# Nanobody substitutions against an FrmR-family regulator

The target is an FrmR-family DNA-binding transcriptional regulator from Bacillaceae.

Target sequence: MKYDDNIKNRMKRIQGQISGVLKMMEEEKDCKDVVTQLSAVKSALDRTSALVVSKNLEACIRQADSDENAEKLINEAVNLLVKSR

Starting nanobody, numbered sequentially along the chain: QVQLQESGGGLVQAGGSLRLSCAASGSNVRFLDMGWYRQAPGKQREFVAISQGGIASYAGSVKGRFTISRDNAKNTVYLQMNSLEPEDTAVYYCNVDDIFDMYWGQGTQVTVSA

The predicted pose of the binder on its target:
């Protein structure tokens, strides 16, 4: 699969947020604040995973040669989203 | 269909401060994450800060010096940049993160002289 700039920039956001959390840990910030930031990272990761699956599904549907094949691809994508939670 | 307009860039001496603004227009923008990236000449665009569900998050390189805030009534995000260093010199881009799309402003130049 080709990963576009939207997906890559979301990964850059996640990378930046993790570097911020690491700095908070080095500065011995309160654990509640660290956990809040970790929750934000997790949410950003979940949204990125959903985007990757959605872009793959869009590409597969555009290439599907029948309604039955498109339905199979949709069901596989839904299963992947459910399992990745 | 989100349109973004940045302002507040300029030339500042090291140790100085600047405040960037980004006004967003479009439907449902108030529910979307808004933030800032930057790109120095010859480098890749990098994350700076984001307001995510009312939670401010920062890259480690700017944490403690930069503060992001948001006025939901005006659909405007602000970046207060303090203790600026020459390494902060870049074009700063406002960003709105809709799950399926990212929207970008035109960018505003920040130049920090030694």
């Amino acid at each position: 699969m080709k990963y576009d700039d939207n997906i890559k920039n979301r990964m850059k956001r996640i990378q930046g947020q993790i570097s911020g959390v690491l700095k908070m840990m080095e500065e011995e910030k309160d654990c509640k604040d660290v956990v809040t930031q970790l929750s934000a990272v997790k949410s950003a990761l979940d949204r990125t995973s959903a985007l990757v699956v959605s872009k793959n599904l869009e590409a597969c549907i555009r290439q599907a040669d029948s309604d039955e094949n498109a339905e199979k691809l949709i069901n596989e994508a839904v299963n992947l989203l459910v399992k990745s939670r | 269909q989100v349109q973004l307009q940045e302002s507040g860039g300029g030339l500042v001496q090291a140790g100085g401060s600047l405040r960037l603004s980004c006004a967003a227009s479009g439907s449902n923008v108030r529910f979307l994450d808004m933030g800032w990236y930057r790109q120095a000449p010859g480098k890749q665009r990098e994350f700076v800060a984001i307001s995510q569900g009312g939670i401010a998050s920062y890259a480690g390189s700017v944490k403690g010096r930069f503060t992001i805030s948001r006025d939901n009534a005006k659909n405007t995000v602000y970046l207060q940049m303090n203790s600026l260093e020459p390494e902060d010199t870049a074009v700063y881009y406002c960003n709105v993160d809709d799950i399926f799309d990212m929207y970008w402003g035109q960018g505003t130049q920040v130049t920090v002289s030694a």

All structures and binding effects described here come from computation, not experiment.

## The CDR loops and the target helices

The first mutant changes binder aspartate 33 to proline in CDR1 and, in CDR3, aspartate 97 to asparagine, aspartate 98 to tyrosine and methionine 102 to alanine. Predicted binding drops sharply against the template, meaning the best design so far, here the starting one.

In the template, Asp33 forms salt bridges with target Arg13 and Arg47, and Asp97 with target Arg10 and Arg13. The Asp98 backbone hydrogen-bonds to Arg10, while Met102 rests against target Asn6, Asn9 and Arg10. The mutant cannot be placed reliably, so its contacts are unknown, but stripping acids from beside these arginines is a likely cost.

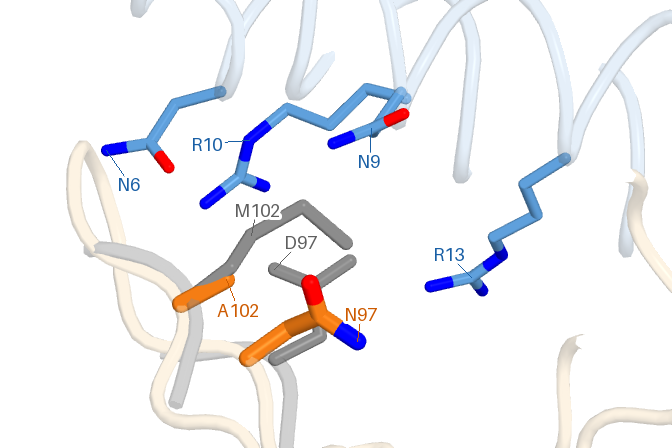
Aspartate 97 to asparagine and methionine 102 to alanine, overlaid on the template's pose near target Asn6, Asn9, Arg10 and Arg13, with old side chains gray, new ones orange and target residues blue. Only one of the repeated predictions is pictured each time, with dashes for its possible hydrogen bonds; a bond that most other predictions lack is treated as absent in the text.

Changing isoleucine 50 to leucine, alanine 56 to leucine and serine 57 to threonine in CDR2, with aspartate 98 to serine, renders the binder far less potent in the prediction. The template's Ile50 lies against target Arg13, its Ala56 backbone hydrogen-bonds to target Gln37, and Ser57 hydrogen-bonds to target Gln17 and Gln37. Added bulk or shifted branching may disturb this fit, though no dependable pose emerges to show it.

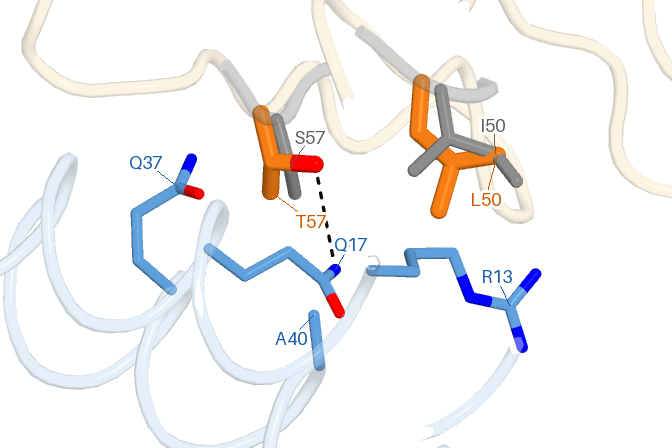
Serine 57 to threonine and isoleucine 50 to leucine, with target Arg13, Gln17, Gln37 and Ala40.

Next come isoleucine 50 to aspartate and methionine 102 to tyrosine. Compared with the template, this mutant is predicted to bind much more weakly, and its position on the target is uncertain. An acid near target Arg13 looks attractive, but it sacrifices the nonpolar contact of Ile50. A rigid tyrosine ring may also fit poorly where flexible Met102 meets target Asn9 and Arg10.

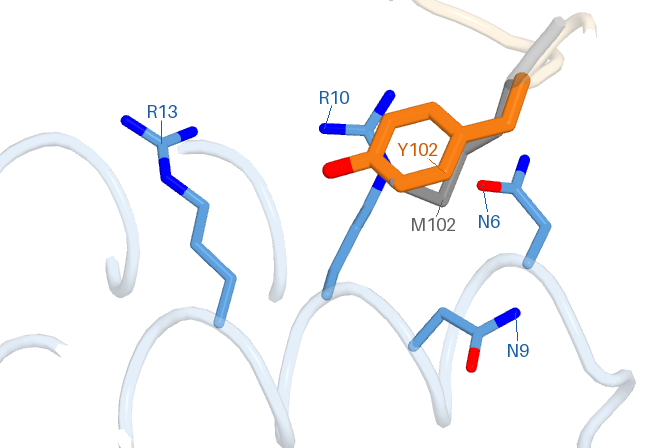
Methionine 102 to tyrosine, with target Asn6, Asn9, Arg10 and Arg13.

Applied to the template, serine 57 to lysine, tyrosine 58 to lysine, isoleucine 99 to leucine and aspartate 101 to asparagine strongly disfavor predicted binding. Ser57 had bonded to the target's glutamines and the Ile99 backbone to its Arg10, while Tyr58 and Asp101 only grazed the surface. Again there is no trustworthy pose. Adding lysines and removing an acid may be unwelcome opposite an arginine-rich face.

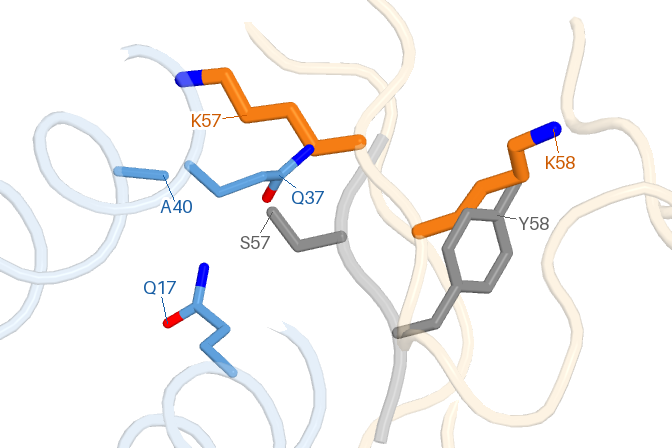
Serine 57 to lysine and tyrosine 58 to lysine, with target Gln17, Gln37 and Ala40.

With isoleucine 99 to lysine and phenylalanine 100 to isoleucine in CDR3, the binder is predicted to bind better, and this mutant becomes the template. Position 99 gives up its backbone hydrogen bond to target Arg10 and now leans on target Arg47. Where Phe100 made only glancing contact, the Ile100 backbone hydrogen-bonds to target Asn6 and Arg10.

Elsewhere, binder Asp98 loses its bond to Arg10, Gln52 its bond to target Gln17, and Met102 its contact with Asn6. Since the new bonds use the backbone, the gain may reflect a better-seated loop more than either side chain's chemistry.

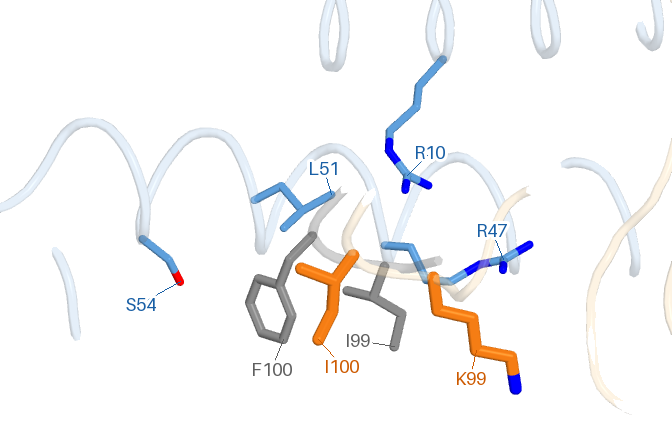
Phenylalanine 100 to isoleucine and isoleucine 99 to lysine, with target Arg10, Arg47, Leu51 and Ser54.

## CDR2 and the arginine patch

On changing glutamine 52 to glutamate and alanine 59 to threonine, both in CDR2, computed binding goes up, and both are carried forward. Gln52 had hydrogen-bonded to target Arg13 and touched Ala40. Glu52, similar in size but negatively charged, forms salt bridges with Arg13 and Arg47. Thr59 keeps alanine's contact with target Gly16 and adds a hydrogen bond to target Ser19.

Binder Asp97 lets go of Arg13, and the backbones of binder Gly60 and Lys63 release target Lys23. The new charge pairing plausibly outweighs these losses, although Thr59 may contribute.

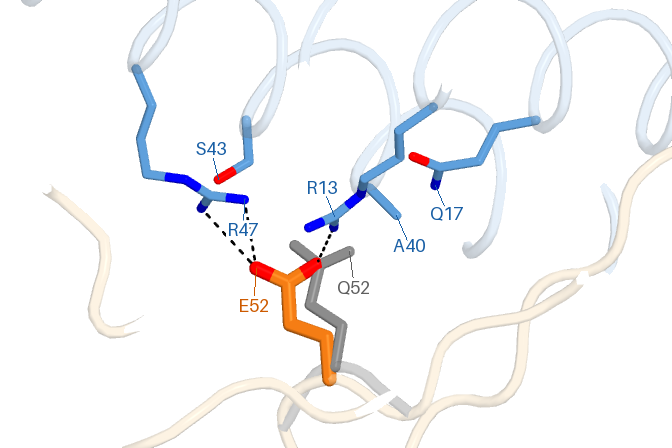
Glutamine 52 to glutamate, with target Arg13, Gln17, Ala40, Ser43 and Arg47.

Together, tyrosine 58 to leucine, threonine 59 to phenylalanine, aspartate 97 to asparagine and lysine 99 to asparagine make the binder less potent in the model. Leu58 remains peripheral, and Phe59 covers target Gly16 and Ser19 without threonine's hydrogen bond. Asn99 hydrogen-bonds to target Arg47, but neutral Asn97 forfeits the salt bridge to Arg10. Binder Asp33 and Glu52 also disengage from target Arg13, a loss that small gains elsewhere apparently fail to repay.

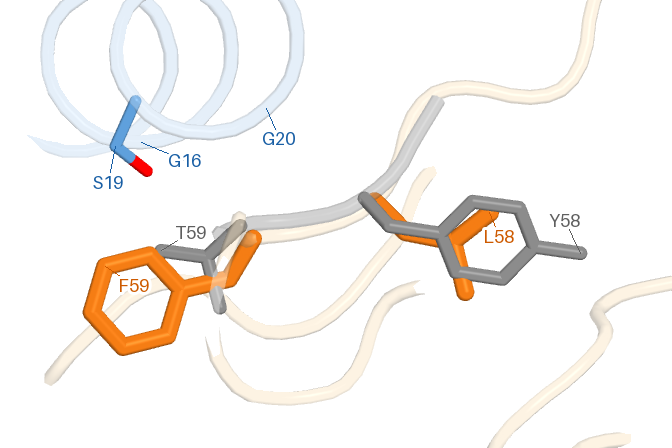
Threonine 59 to phenylalanine and tyrosine 58 to leucine, with target Gly16, Ser19 and Gly20.

Another mutant combines aspartate 33 to arginine, isoleucine 50 to valine, isoleucine 55 to tyrosine and aspartate 97 to asparagine. Against the template, its predicted binding is far weaker, with no settled pose. The substitutions shrink the side chain beside target Arg13, enlarge the one against Thr36 and remove the acid paired with Arg10. Arg33 is a natural suspect, since it reverses a charge that faced target Arg13 and Arg47.

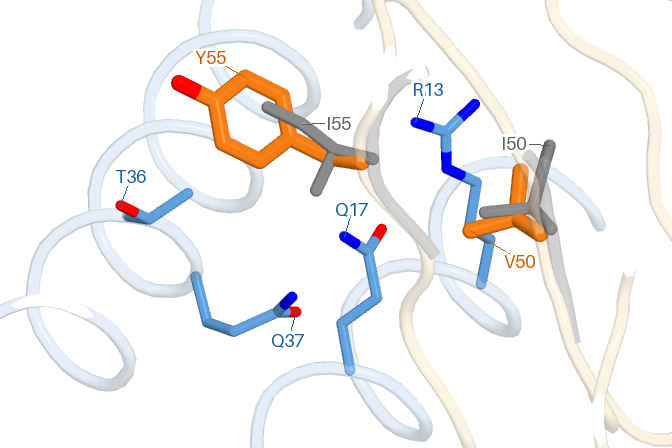
Isoleucine 55 to tyrosine and isoleucine 50 to valine, overlaid on the template's pose near target Arg13, Gln17, Thr36 and Gln37.

Alanine 56 to lysine with aspartate 97 to serine is roughly neutral for predicted binding, so the template stays. Lys56 keeps the hydrogen bond to target Gln37, which needs only its backbone. Ser97 loses the salt bridge to target Arg10, and binder Asp33 loses its bridge to Arg13. The backbone bond to Arg10 passes from binder Ile100 to Asp98, while Tyr37 and Met102 gain contact with target Asn9 and Asn6, respectively. These exchanges may balance, and they suggest that Asp97 is replaceable.

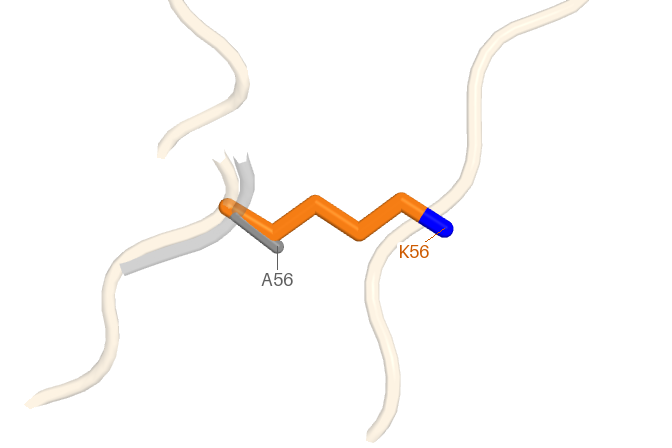
Alanine 56 to lysine, with no target residue close enough to be drawn.

With isoleucine 50 to valine, glutamate 52 to arginine, serine 57 to phenylalanine and tyrosine 58 to arginine, the binder is expected to bind far worse. Val50 still meets target Arg13, and Arg58 stays marginal. Arg52, however, replaces the salt bridges to Arg13 and Arg47 with a positive charge close to Arg13. Phe57 spreads over target Gln17, Gln37 and Ala40 but loses serine's hydrogen bond, and binder Ile55 leaves target Thr36. Repulsion probably contributes to the drop.

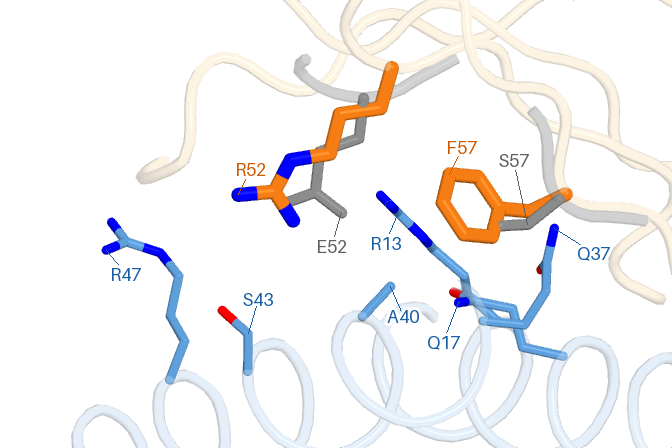
Serine 57 to phenylalanine and glutamate 52 to arginine, with target Arg13, Gln17, Gln37, Ala40, Ser43 and Arg47.

## The CDR2 flanks and the surroundings of Arg13

After leucine 32 to tyrosine in CDR1, plus glycine 53 to arginine, isoleucine 55 to leucine and threonine 59 to leucine in CDR2, predicted binding rises. This mutant is the new template.

Positions 32 and 53 make no lasting target contact before or after. Leu55 extends isoleucine's contact with target Thr36 to Gln37, whereas Leu59 drops the hydrogen bond to target Ser19 and only skims the surface. Binder Asp97 regains its salt bridge with target Arg13, and Tyr37 settles against Asn9. The benefit may be partly indirect and cannot be assigned to one substitution.

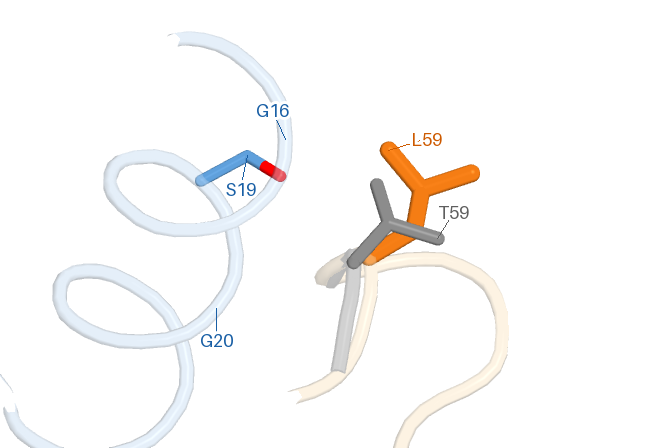
Threonine 59 to leucine, with target Gly16, Ser19 and Gly20.

Reverting glutamate 52 to glutamine and leucine 55 to isoleucine lowers the binder's predicted potency. Gln52 hydrogen-bonds to target Arg13 and Ser43 in place of the salt bridges to Arg13 and Arg47, and Ile55 touches target Thr36 but no longer Gln37. Binder Ser57 gains a hydrogen bond to target Gln17, apparently too little to compensate. The result supports keeping Glu52 and Leu55 without separating their effects.

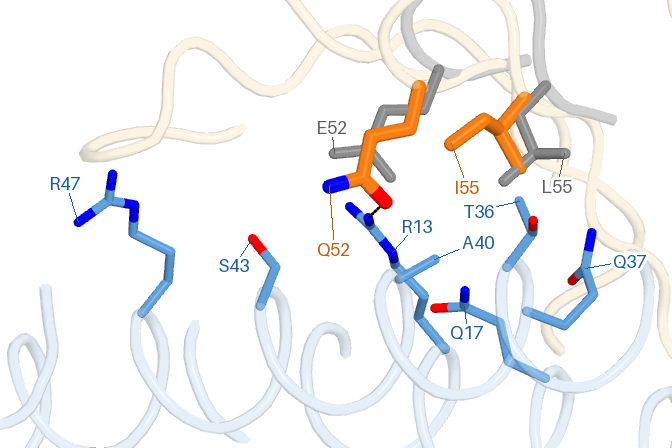
Glutamate 52 to glutamine and leucine 55 to isoleucine, with target Arg13, Gln17, Thr36, Gln37, Ala40, Ser43 and Arg47.

A further mutant carries isoleucine 50 to glutamate, glutamate 52 to leucine, tyrosine 58 to asparagine and lysine 99 to tyrosine. It is predicted to bind far more weakly than the template and has no reliable pose. It removes Lys99's like charge beside target Arg47, but also Ile50's nonpolar contact with Arg13 and the Glu52 salt bridges. Moving the acid from position 52 to 50 does not appear to preserve its benefit.

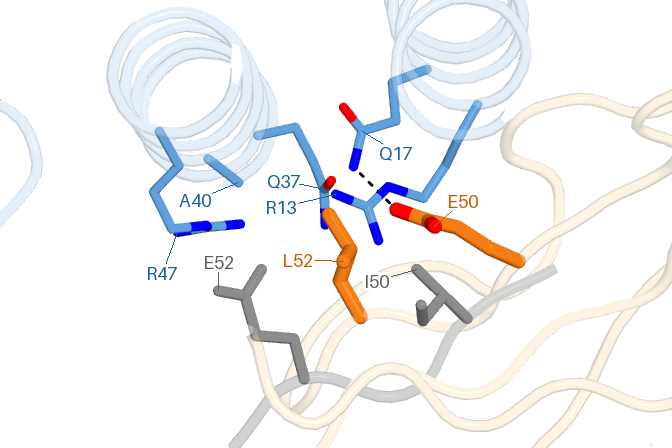
Isoleucine 50 to glutamate and glutamate 52 to leucine, with target Arg13, Gln17, Gln37, Ala40 and Arg47.

Applied together, aspartate 33 to threonine and tyrosine 58 to arginine heavily disfavor computed binding. Thr33 only brushes target Arg13, where aspartate formed a salt bridge, and Arg58 shifts from the fringe of target Gly16, Gln17 and Gly20 to that of Gln37. Binder Glu52 abandons both Arg13 and Arg47 for a hydrogen bond to Gln17, and the contacts of Phe47 and Ile50 shift too. Either substitution could be unsettling the wider charge network.

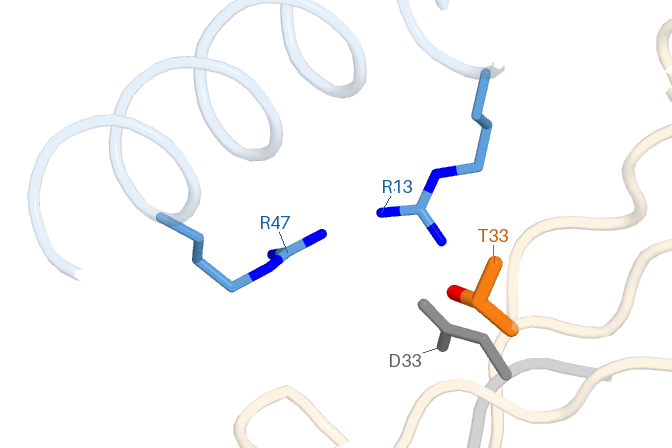
Aspartate 33 to threonine, with target Arg13 and Arg47.

With isoleucine 50 to leucine and leucine 59 to isoleucine, the binder is modelled to bind worse. Leu50 still lies against target Arg13, and Ile59 makes firmer contact with Gly16 than leucine did. Yet binder Asp33 and Glu52 both lose their bridges to Arg13, and Tyr37 eases away from target Asn9. Even an exchange of isomers can matter, perhaps because the branching at position 50 helps orient Arg13.

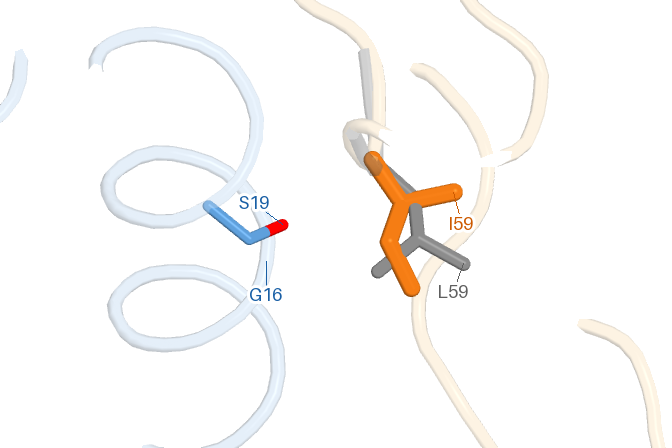
Leucine 59 to isoleucine, with target Gly16 and Ser19.

On changing isoleucine 50 to tyrosine and leucine 55 to aspartate, predicted binding falls steeply. Tyr50 keeps contact with target Arg13, but the bridges to that arginine from binder Asp33 and Glu52 again disappear. Short, charged Asp55 loses leucine's hold on target Thr36 and Gln37, and the neighboring Ala56 backbone releases Gln37. A new bond from binder Ser57 to target Gln17 seems little compensation for weakening both regions.

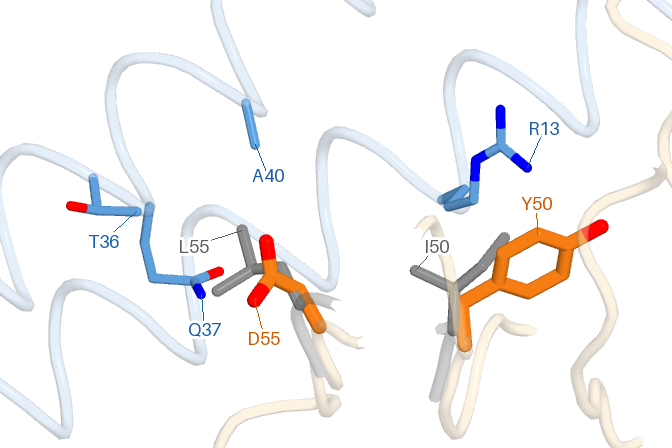
Isoleucine 50 to tyrosine and leucine 55 to aspartate, with target Arg13, Thr36, Gln37 and Ala40.

## The tip of CDR3

Lysine 99 to glycine with isoleucine 100 to phenylalanine leaves the binder's predicted potency about the same, and the template is retained. Gly99 hardly reaches the target, giving up both the contact with Arg47 and the like charge beside it. The Phe100 backbone keeps the hydrogen bond to target Asn6 but loses that to Arg10. Relief of repulsion may offset these losses, and neither Lys99 nor Ile100 appears essential.

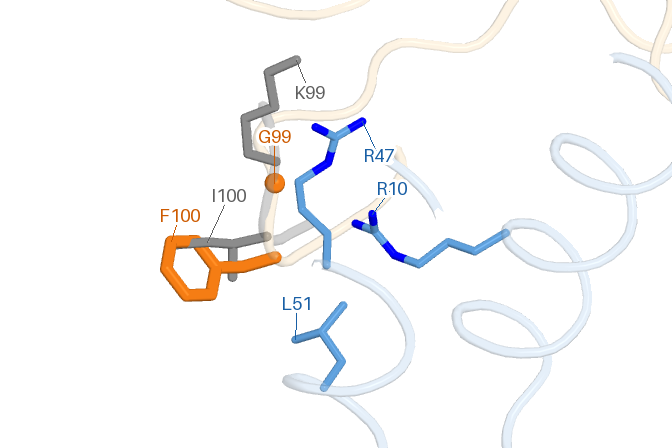
Isoleucine 100 to phenylalanine and lysine 99 to glycine, with target Arg10, Arg47 and Leu51.

## The whole interface

The best design overall carries Tyr32, Glu52, Arg53, Leu55, Leu59, Lys99 and Ile100. It is predicted to bind far better than the starting nanobody, through a confidently modelled interface.

Final sequence: QVQLQESGGGLVQAGGSLRLSCAASGSNVRFYDMGWYRQAPGKQREFVAISERGLASYLGSVKGRFTISRDNAKNTVYLQMNSLEPEDTAVYYCNVDDKIDMYWGQGTQVTVSA

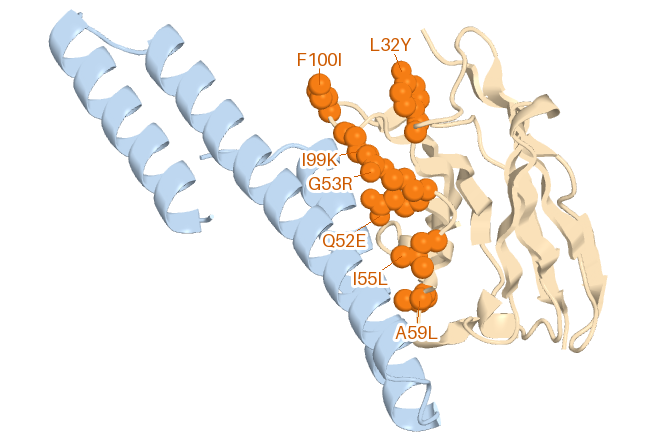
The final complex, with the target pale blue, the binder pale orange and side chains that differ from the start as orange spheres.

The predictions favor acids placed precisely against the target's arginines: binder Asp33 at Arg13, Glu52 at Arg13 and Arg47, and the more replaceable Asp97 at Arg10 and Arg13. Beside them, they favor nonpolar Phe47 and Ile50 against Arg13. Every mutant that replaces Ile50 fares worse, though always with other substitutions present.

Along CDR2, the models favor leucine at 55 against target Thr36 and Gln37, and a small, polar serine at 57 between Gln17 and Gln37. Binder positions 56 and 100 hydrogen-bond through the backbone and, like 99, tolerate some variation. The framework, left unchanged throughout, adds Tyr37 and Trp104 at target Asn9, Arg45 at Lys12, Gly60 at Ser19, and Lys63 at Lys23 and Met24, while CDR3 Met102 covers Asn9 and Arg10.

The predictions argue against neutral or positive residues at binder positions 33 and 52, acids at 50 or 55, and larger side chains at 57. They also counsel caution in replacing Tyr58, despite its light contact. Above all, they favor a binder that keeps Arg13 paired with acids and flanked by well-fitting nonpolar side chains.